User: The target is a DUF2203 family protein from Pseudomonadota.

Target sequence: MNHAHPYWPKLEAALSDTSGIIVPQGEDEGAYFERLRSSIREHATGAEMVSATVAAPGFAHRELGSRISGWLLARSEGYWLVYEPDEDLYYCFWGADADSLGAHGVCGNPLYCWWD

Starting binder: SISVKEALIEAFKKSLEEIEKYDNKDKELAKKIVREVLAEVEKEESLTIEEADNYITEFFFRMLEESGNPNNDFAVMVLLMILRHQVKALANN

In silico complex, binder last:
Amino acid sequence: MNHAHPYWPKLEAALSDTSGIIVPQGEDEGAYFERLRSSIREHATGAEMVSATVAAPGFAHRELGSRISGWLLARSEGYWLVYEPDEDLYYCFWGADADSLGAHGVCGNPLYCWWD
Amino acid sequence: SISVKEALIEAFKKSLEEIEKYDNKDKELAKKIVREVLAEVEKEESLTIEEADNYITEFFFRMLEESGNPNNDFAVMVLLMILRHQVKALANN
Repeated sequence: MNHAHPYWPKLEAALSDTSGIIVPQGEDEGAYFERLRSSIREHATGAEMVSATVAAPGFAHRELGSRISGWLLARSEGYWLVYEPDEDLYYCFWGADADSLGAHGVCGNPLYCWWD
Repeated sequence: SISVKEALIEAFKKSLEEIEKYDNKDKELAKKIVREVLAEVEKEESLTIEEADNYITEFFFRMLEESGNPNNDFAVMVLLMILRHQVKALANN
């Protein structure tokens, strides 16, 4: 548990939402969802504000080239799970470091923004 | 170490293997588009990270267009799958 992160309790509540998650054939759904949750928890970070530039395919609610800012929750080798409190949305940001992140149109609930 | 082009090729190939694990109506379409984009990538002498991201985005746009479903959850999952494999390949060089 990452209790030092101010938005971790919000994330933990949101991990119950499995909307839009596609499960591999023959796999137990409950076990699969818990594997995704465990993967996010294993990659948990400290609280850090990060920003990304909106790039293609983009978002309906954001112009290409604009910026999205949010709080980093988890990171794995250039794959960044970020929470934007004002919109109550989670994003996948992509990039090698915080100075060069792109946001390529994946947003929603946290499990929807993660694959492992 | 591995080049950006080599990492992207690996990411698409690994994603073809992962797609096989699913019973989804757009499975064969996803495999077709991955193979077609991969063939285009193979023609490049080299790639920047930005160019690789453009190919991954091309996969995604074609999935939405050819499936006729702008809210295609399977397409989103395969997009994440490709991205995840590419960043892992680059990190392990």

Advisor: All structures and outcomes here are computed predictions, untested by experiment.

User: Does the binder's F74K variant bind more tightly than the starting sequence?

Advisor: No, predicted binding is far weaker. F74, on binder helix 4, rests against target I22, and with lysine the binder cannot be placed reliably. A charge probably suits this hydrophobic contact poorly.

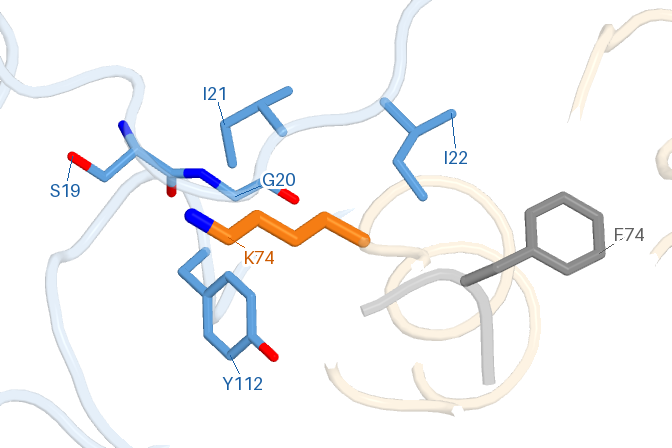
F74K overlaid on the earlier pose near target I22 and Y112, with the old side chain gray, the new one orange and target residues blue. Each close-up shows one of several predicted models, with close polar atoms joined by dashes; the description keeps to bonds found in a majority of the models.

User: I'm tempted to drop M81L. Would I miss a better binder?

Advisor: No, drop it; predicted binding declines. Both side chains touch target W115, but binder R84 loses its salt bridge to target D116. Flexible methionine may fit the tryptophan better than branched leucine.

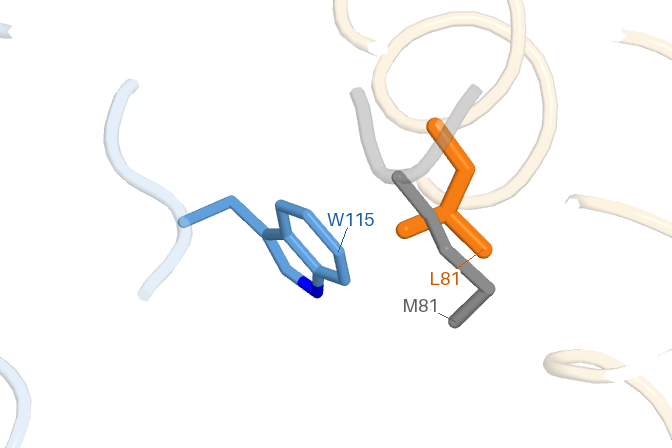
M81L beside target W115.

User: How would K88E change the interaction?

Advisor: It likely wouldn't change it. The helix 4 lysine pairs with target D116, while glutamate finds no steady partner, so that salt bridge appears dispensable.

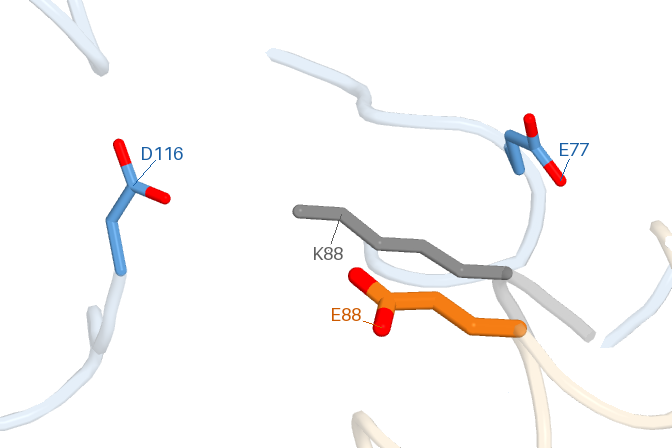
K88E with target E77 and D116.

User: Does V76Q tighten binding?

Advisor: No, predicted binding is essentially unchanged. On helix 4, valine touches target V106 and Y112. Glutamine keeps Y112 and trades V106 for a hydrogen bond to the target's G105 backbone, which may compensate.

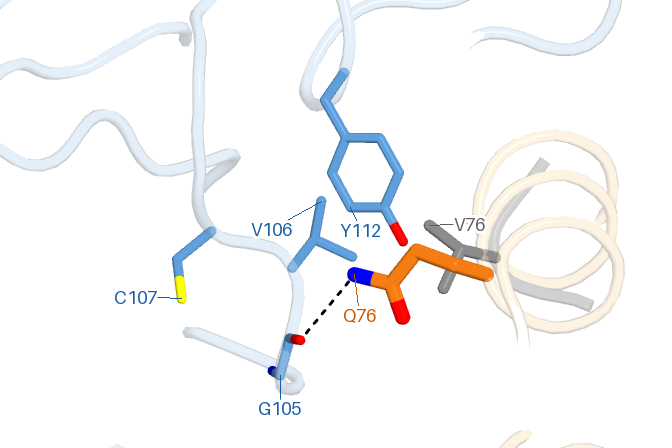
V76Q among target G105, V106 and Y112.

User: Would skipping D73Y mean missing an improvement?

Advisor: No, computed binding falls sharply. This helix 4 aspartate touches target G20 and hydrogen-bonds to target Y112. Tyrosine lies against target I22 and Y112 without that bond, suggesting that bulk cannot replace it.

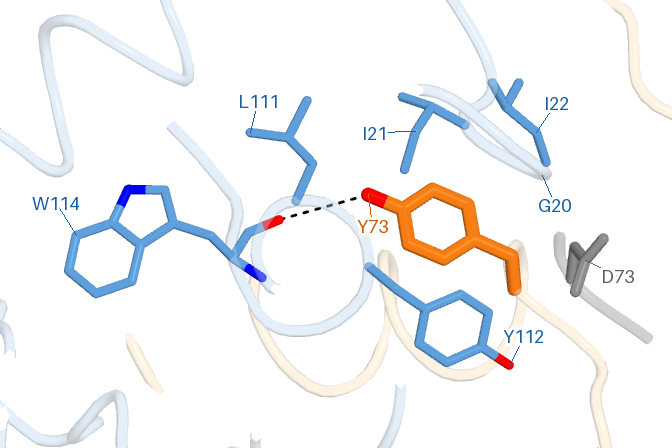
D73Y near target G20, I22 and Y112.

User: What would V76L do to the interaction?

Advisor: It is predicted to weaken it greatly. Leucine still meets target V106 and Y112, but surrounding contacts shift, and binder D73 stops packing against Y112. Since glutamine is tolerated, leucine's branched shape is a likelier problem than its length.

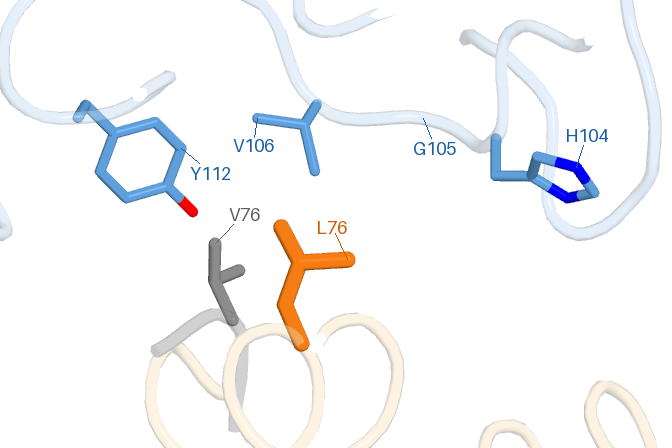
V76L beside target V106 and Y112.

User: Is L80M a tighter binder?

Advisor: No, modelled binding is about the same. In mid-helix 4, leucine contacts target Y79, C92, V106, C113 and W115. Methionine keeps V106 and C113 and exchanges the others for W94 and W114, suggesting an accommodating hydrophobic pocket.

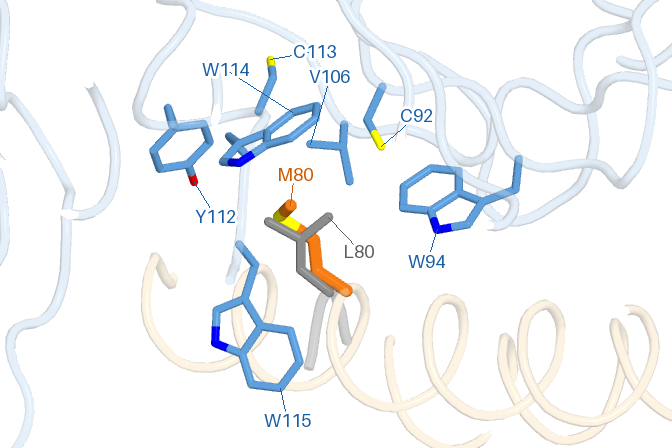
L80M among target W94, V106, C113 and W114.

User: Would I lose a better binder by dropping L80F?

Advisor: No, it is expected to bind about the same. Phenylalanine keeps leucine's partners and adds target W94 and W114. Losses elsewhere, including binder R84's hydrogen bond to target S76, may offset the extra packing.

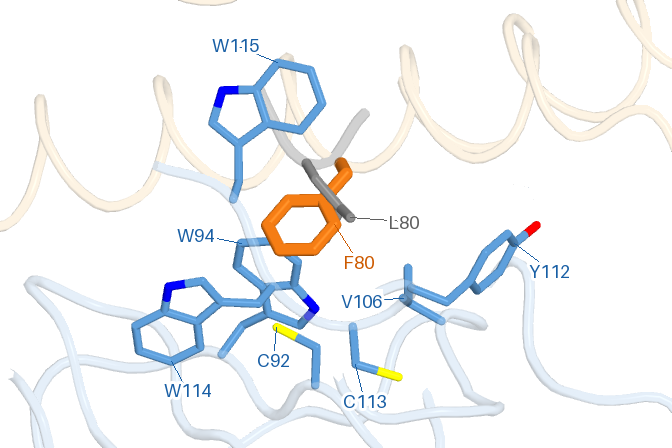
L80F among target C92, W94, W114 and W115.

User: How would T57A affect binding?

Advisor: It is predicted to strengthen it, so T57A joins the parent sequence, the best design so far. On helix 3, alanine gives up threonine's hydrogen bond to the target's A56 backbone but still touches target A56 and P57. Binder L79 now reaches P57, and binder K88 pairs with target E77, although binder R84's salt bridge to target D116 is lost. The smaller side chain may let the helices settle more favorably.

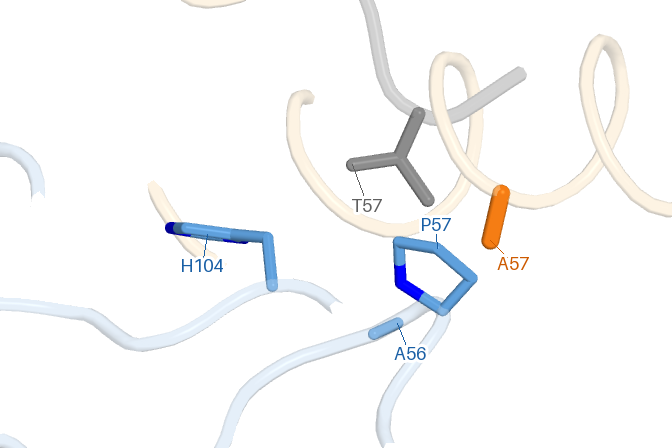
T57A with target A56, P57 and H104.

User: Does L83V bind more tightly than this parent sequence?

Advisor: No, predicted binding is weaker. Both residues reach from helix 4 to target W94 and H104, so the contacts offer no clear explanation. Shorter valine may fill the space less well.

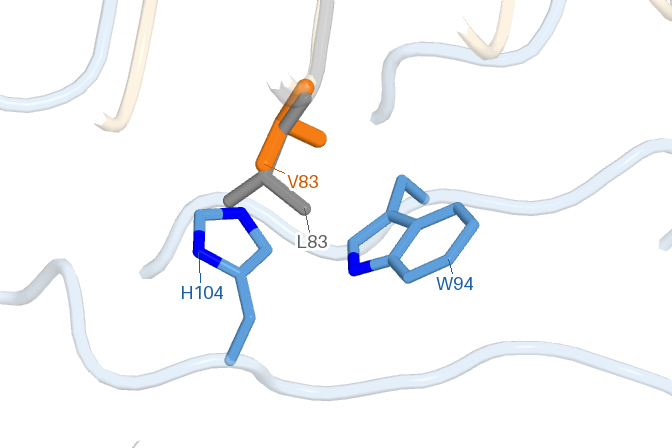
L83V beside target W94 and H104.

User: Would leaving out D73K cost me a better binder?

Advisor: No, predicted binding drops steeply. Lysine still touches target G20 and Y112 but, like tyrosine, lacks aspartate's hydrogen bond to Y112. That points to a need for a short hydrogen-bond acceptor.

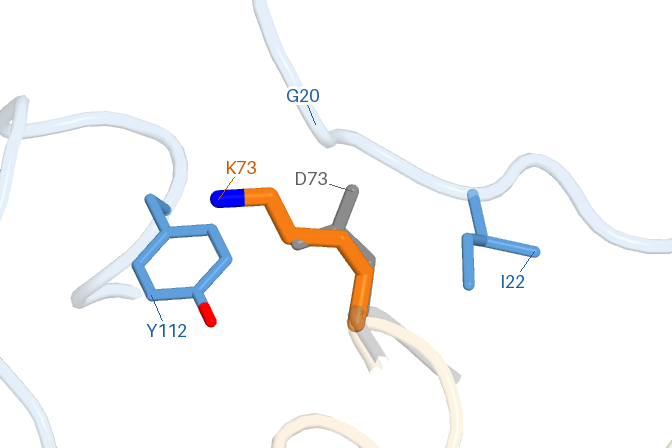
D73K near target G20, I22 and Y112.

User: How would F61M change the interaction?

Advisor: It is expected to weaken it. The helix 3 phenylalanine lies against target P57. Methionine touches both P57 and target A56, but binder A57 and L79 lose contact with the proline. An aromatic ring may hold this cluster together better.

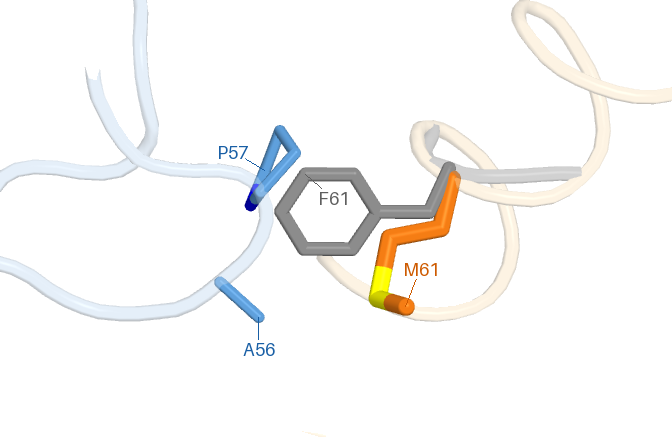
F61M by target A56 and P57, with the old binder overlaid on the new pose.

User: Does F74Y bind more tightly?

Advisor: No, computed binding is essentially unchanged. Either ring rests on target I22. Given the lysine result, the ring seems to matter, while an added hydroxyl is tolerated.

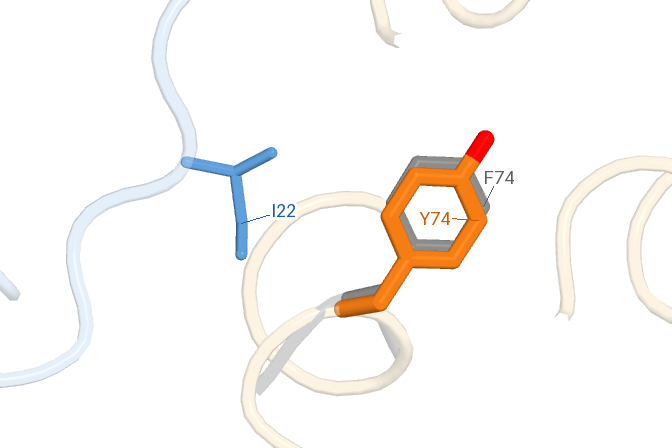
F74Y beside target I22.

User: I'm tempted to drop R84K. Would I miss a gain?

Advisor: No, predicted binding is similar. From helix 4, both residues lie against target Y79 and W115. Lysine replaces the hydrogen bond to target S76 with bonds to Y79 and the W115 backbone, touches target W94 and pairs with target D116. Either long, positive side chain seems to serve.

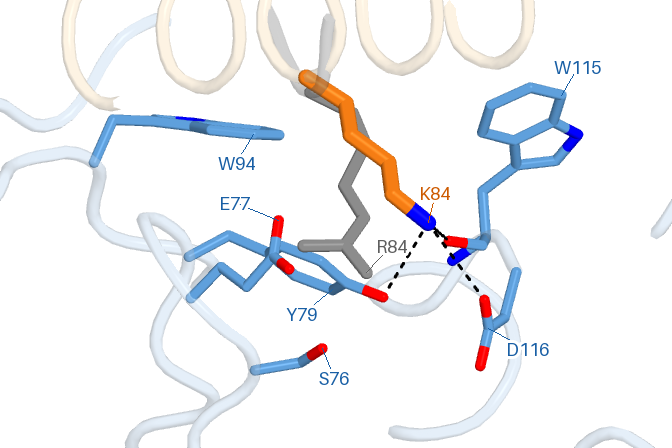
R84K among target S76, Y79, W115 and D116.

User: What would D53E do to binding?

Advisor: Probably nothing. Both acids touch target H104 from helix 3. Binder K88 loses its salt bridge to target E77 at no evident predicted cost.

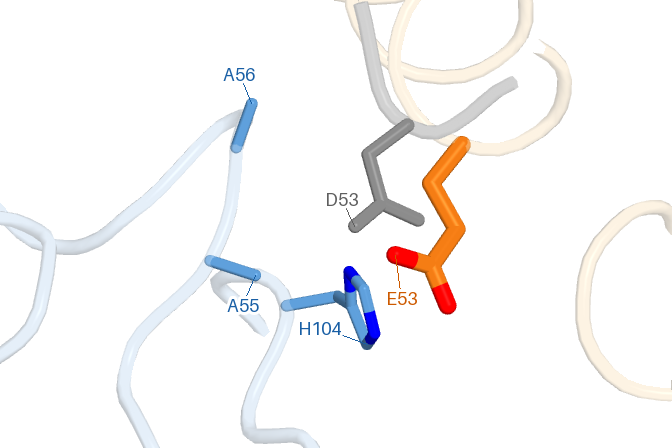
D53E near target A55, A56 and H104.

User: Does Y22W bind more tightly than the parent sequence?

Advisor: No, predicted binding is much weaker. This loop tyrosine nestles against target I22, V23 and P24 and hydrogen-bonds to target W115. With tryptophan, no reliable binding arrangement emerges, perhaps because it is bulkier and lacks the hydroxyl.

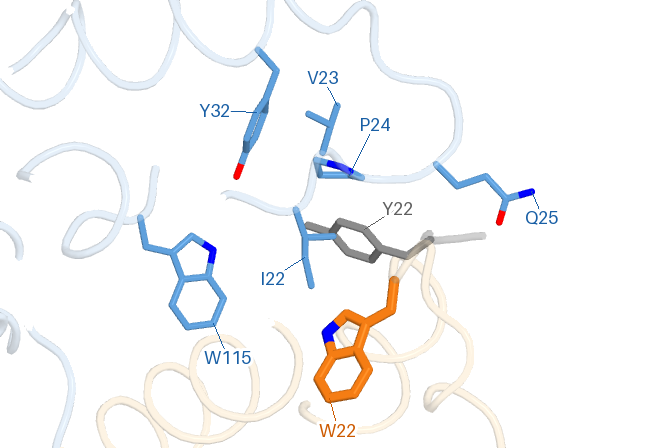
Y22W with target I22, V23, P24 and W115.

User: Would dropping A91I mean missing a better binder?

Advisor: Yes, keep it; predicted binding improves, and the mutation joins T57A in the parent sequence. Near the end of helix 4, alanine has no steady partner, whereas isoleucine reaches target A96. It plausibly extends the hydrophobic interface at its edge.

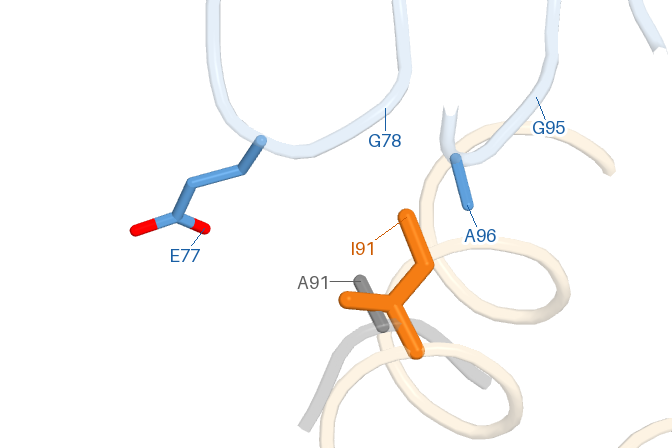
A91I near target E77, G78, G95 and A96.

User: How would F60Y alter the interaction?

Advisor: It likely wouldn't. Both rings meet target P57 from helix 3, and the hydroxyl adds no new contact.

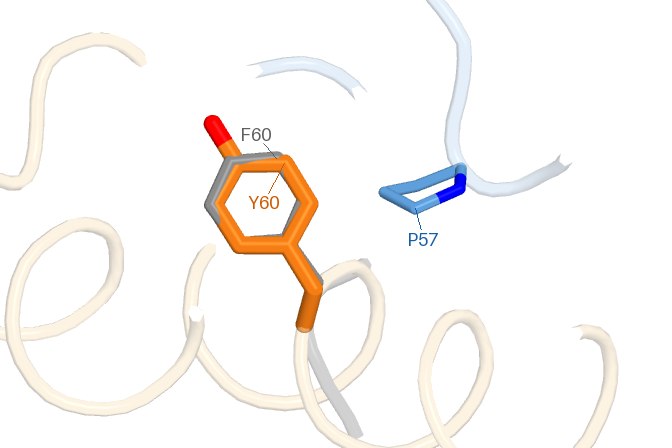
F60Y beside target P57.

User: Is L79V a tighter binder?

Advisor: No, modelled binding is far weaker. The helix 4 leucine spans target P57 and V106, while valine holds neither. Binder L80, L83 and H85 also lose contact with target W94, H104 and W115, respectively. Leucine's reach probably helps seat the whole helix.

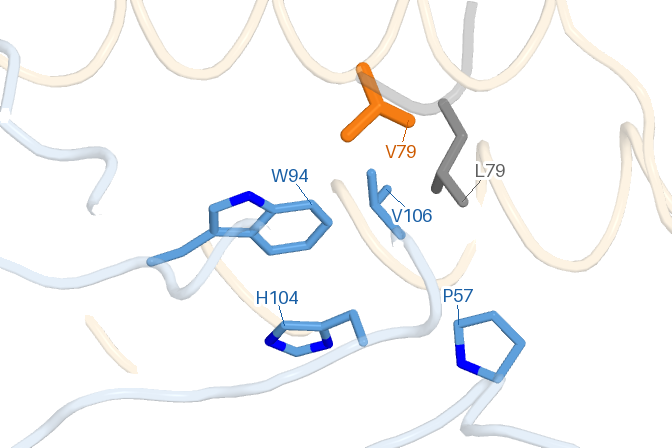
L79V among target P57, W94, H104 and V106.

User: Which design is best overall?

Advisor: T57A+A91I, which has a confidently modelled interface and is predicted to bind far better than the start.

Its sequence: SISVKEALIEAFKKSLEEIEKYDNKDKELAKKIVREVLAEVEKEESLTIEEADNYIAEFFFRMLEESGNPNNDFAVMVLLMILRHQVKALINN

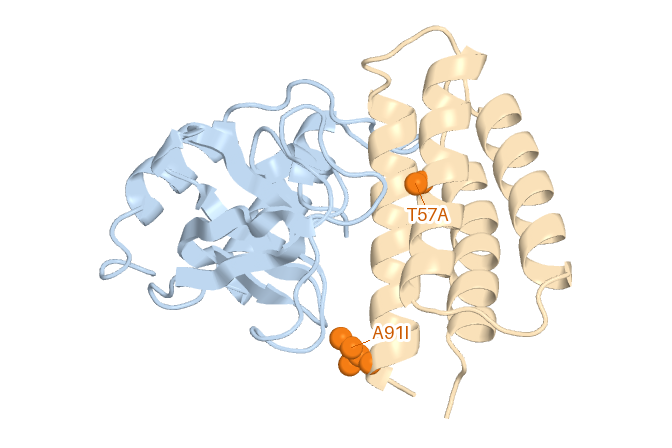
The final complex, with the target pale blue, the binder pale orange and the T57A+A91I side chains as orange spheres.

User: What does this target want from a binder?

Advisor: The predictions favor a largely hydrophobic face on binder helix 4, set against target V106, W94 and W115. That means leucine at 79 and 83, methionine at 81, and leucine, methionine or phenylalanine at 80, with isoleucine at 91 reaching target A96. Around target P57, they favor a small alanine at binder position 57 and phenylalanine at 61, with either phenylalanine or tyrosine at 60.

They also favor keeping binder D73 and Y22, which hydrogen-bond to target Y112 and W115, and an aromatic ring at 74 against target I22. The binder's charged positions 53, 84 and 88 tolerate the replacements tried.

They argue against shortening binder L79 or L83 to valine, placing leucine at 76 or 81, removing the ring at 61 or 74, replacing D73 with tyrosine or lysine, and enlarging Y22 to tryptophan.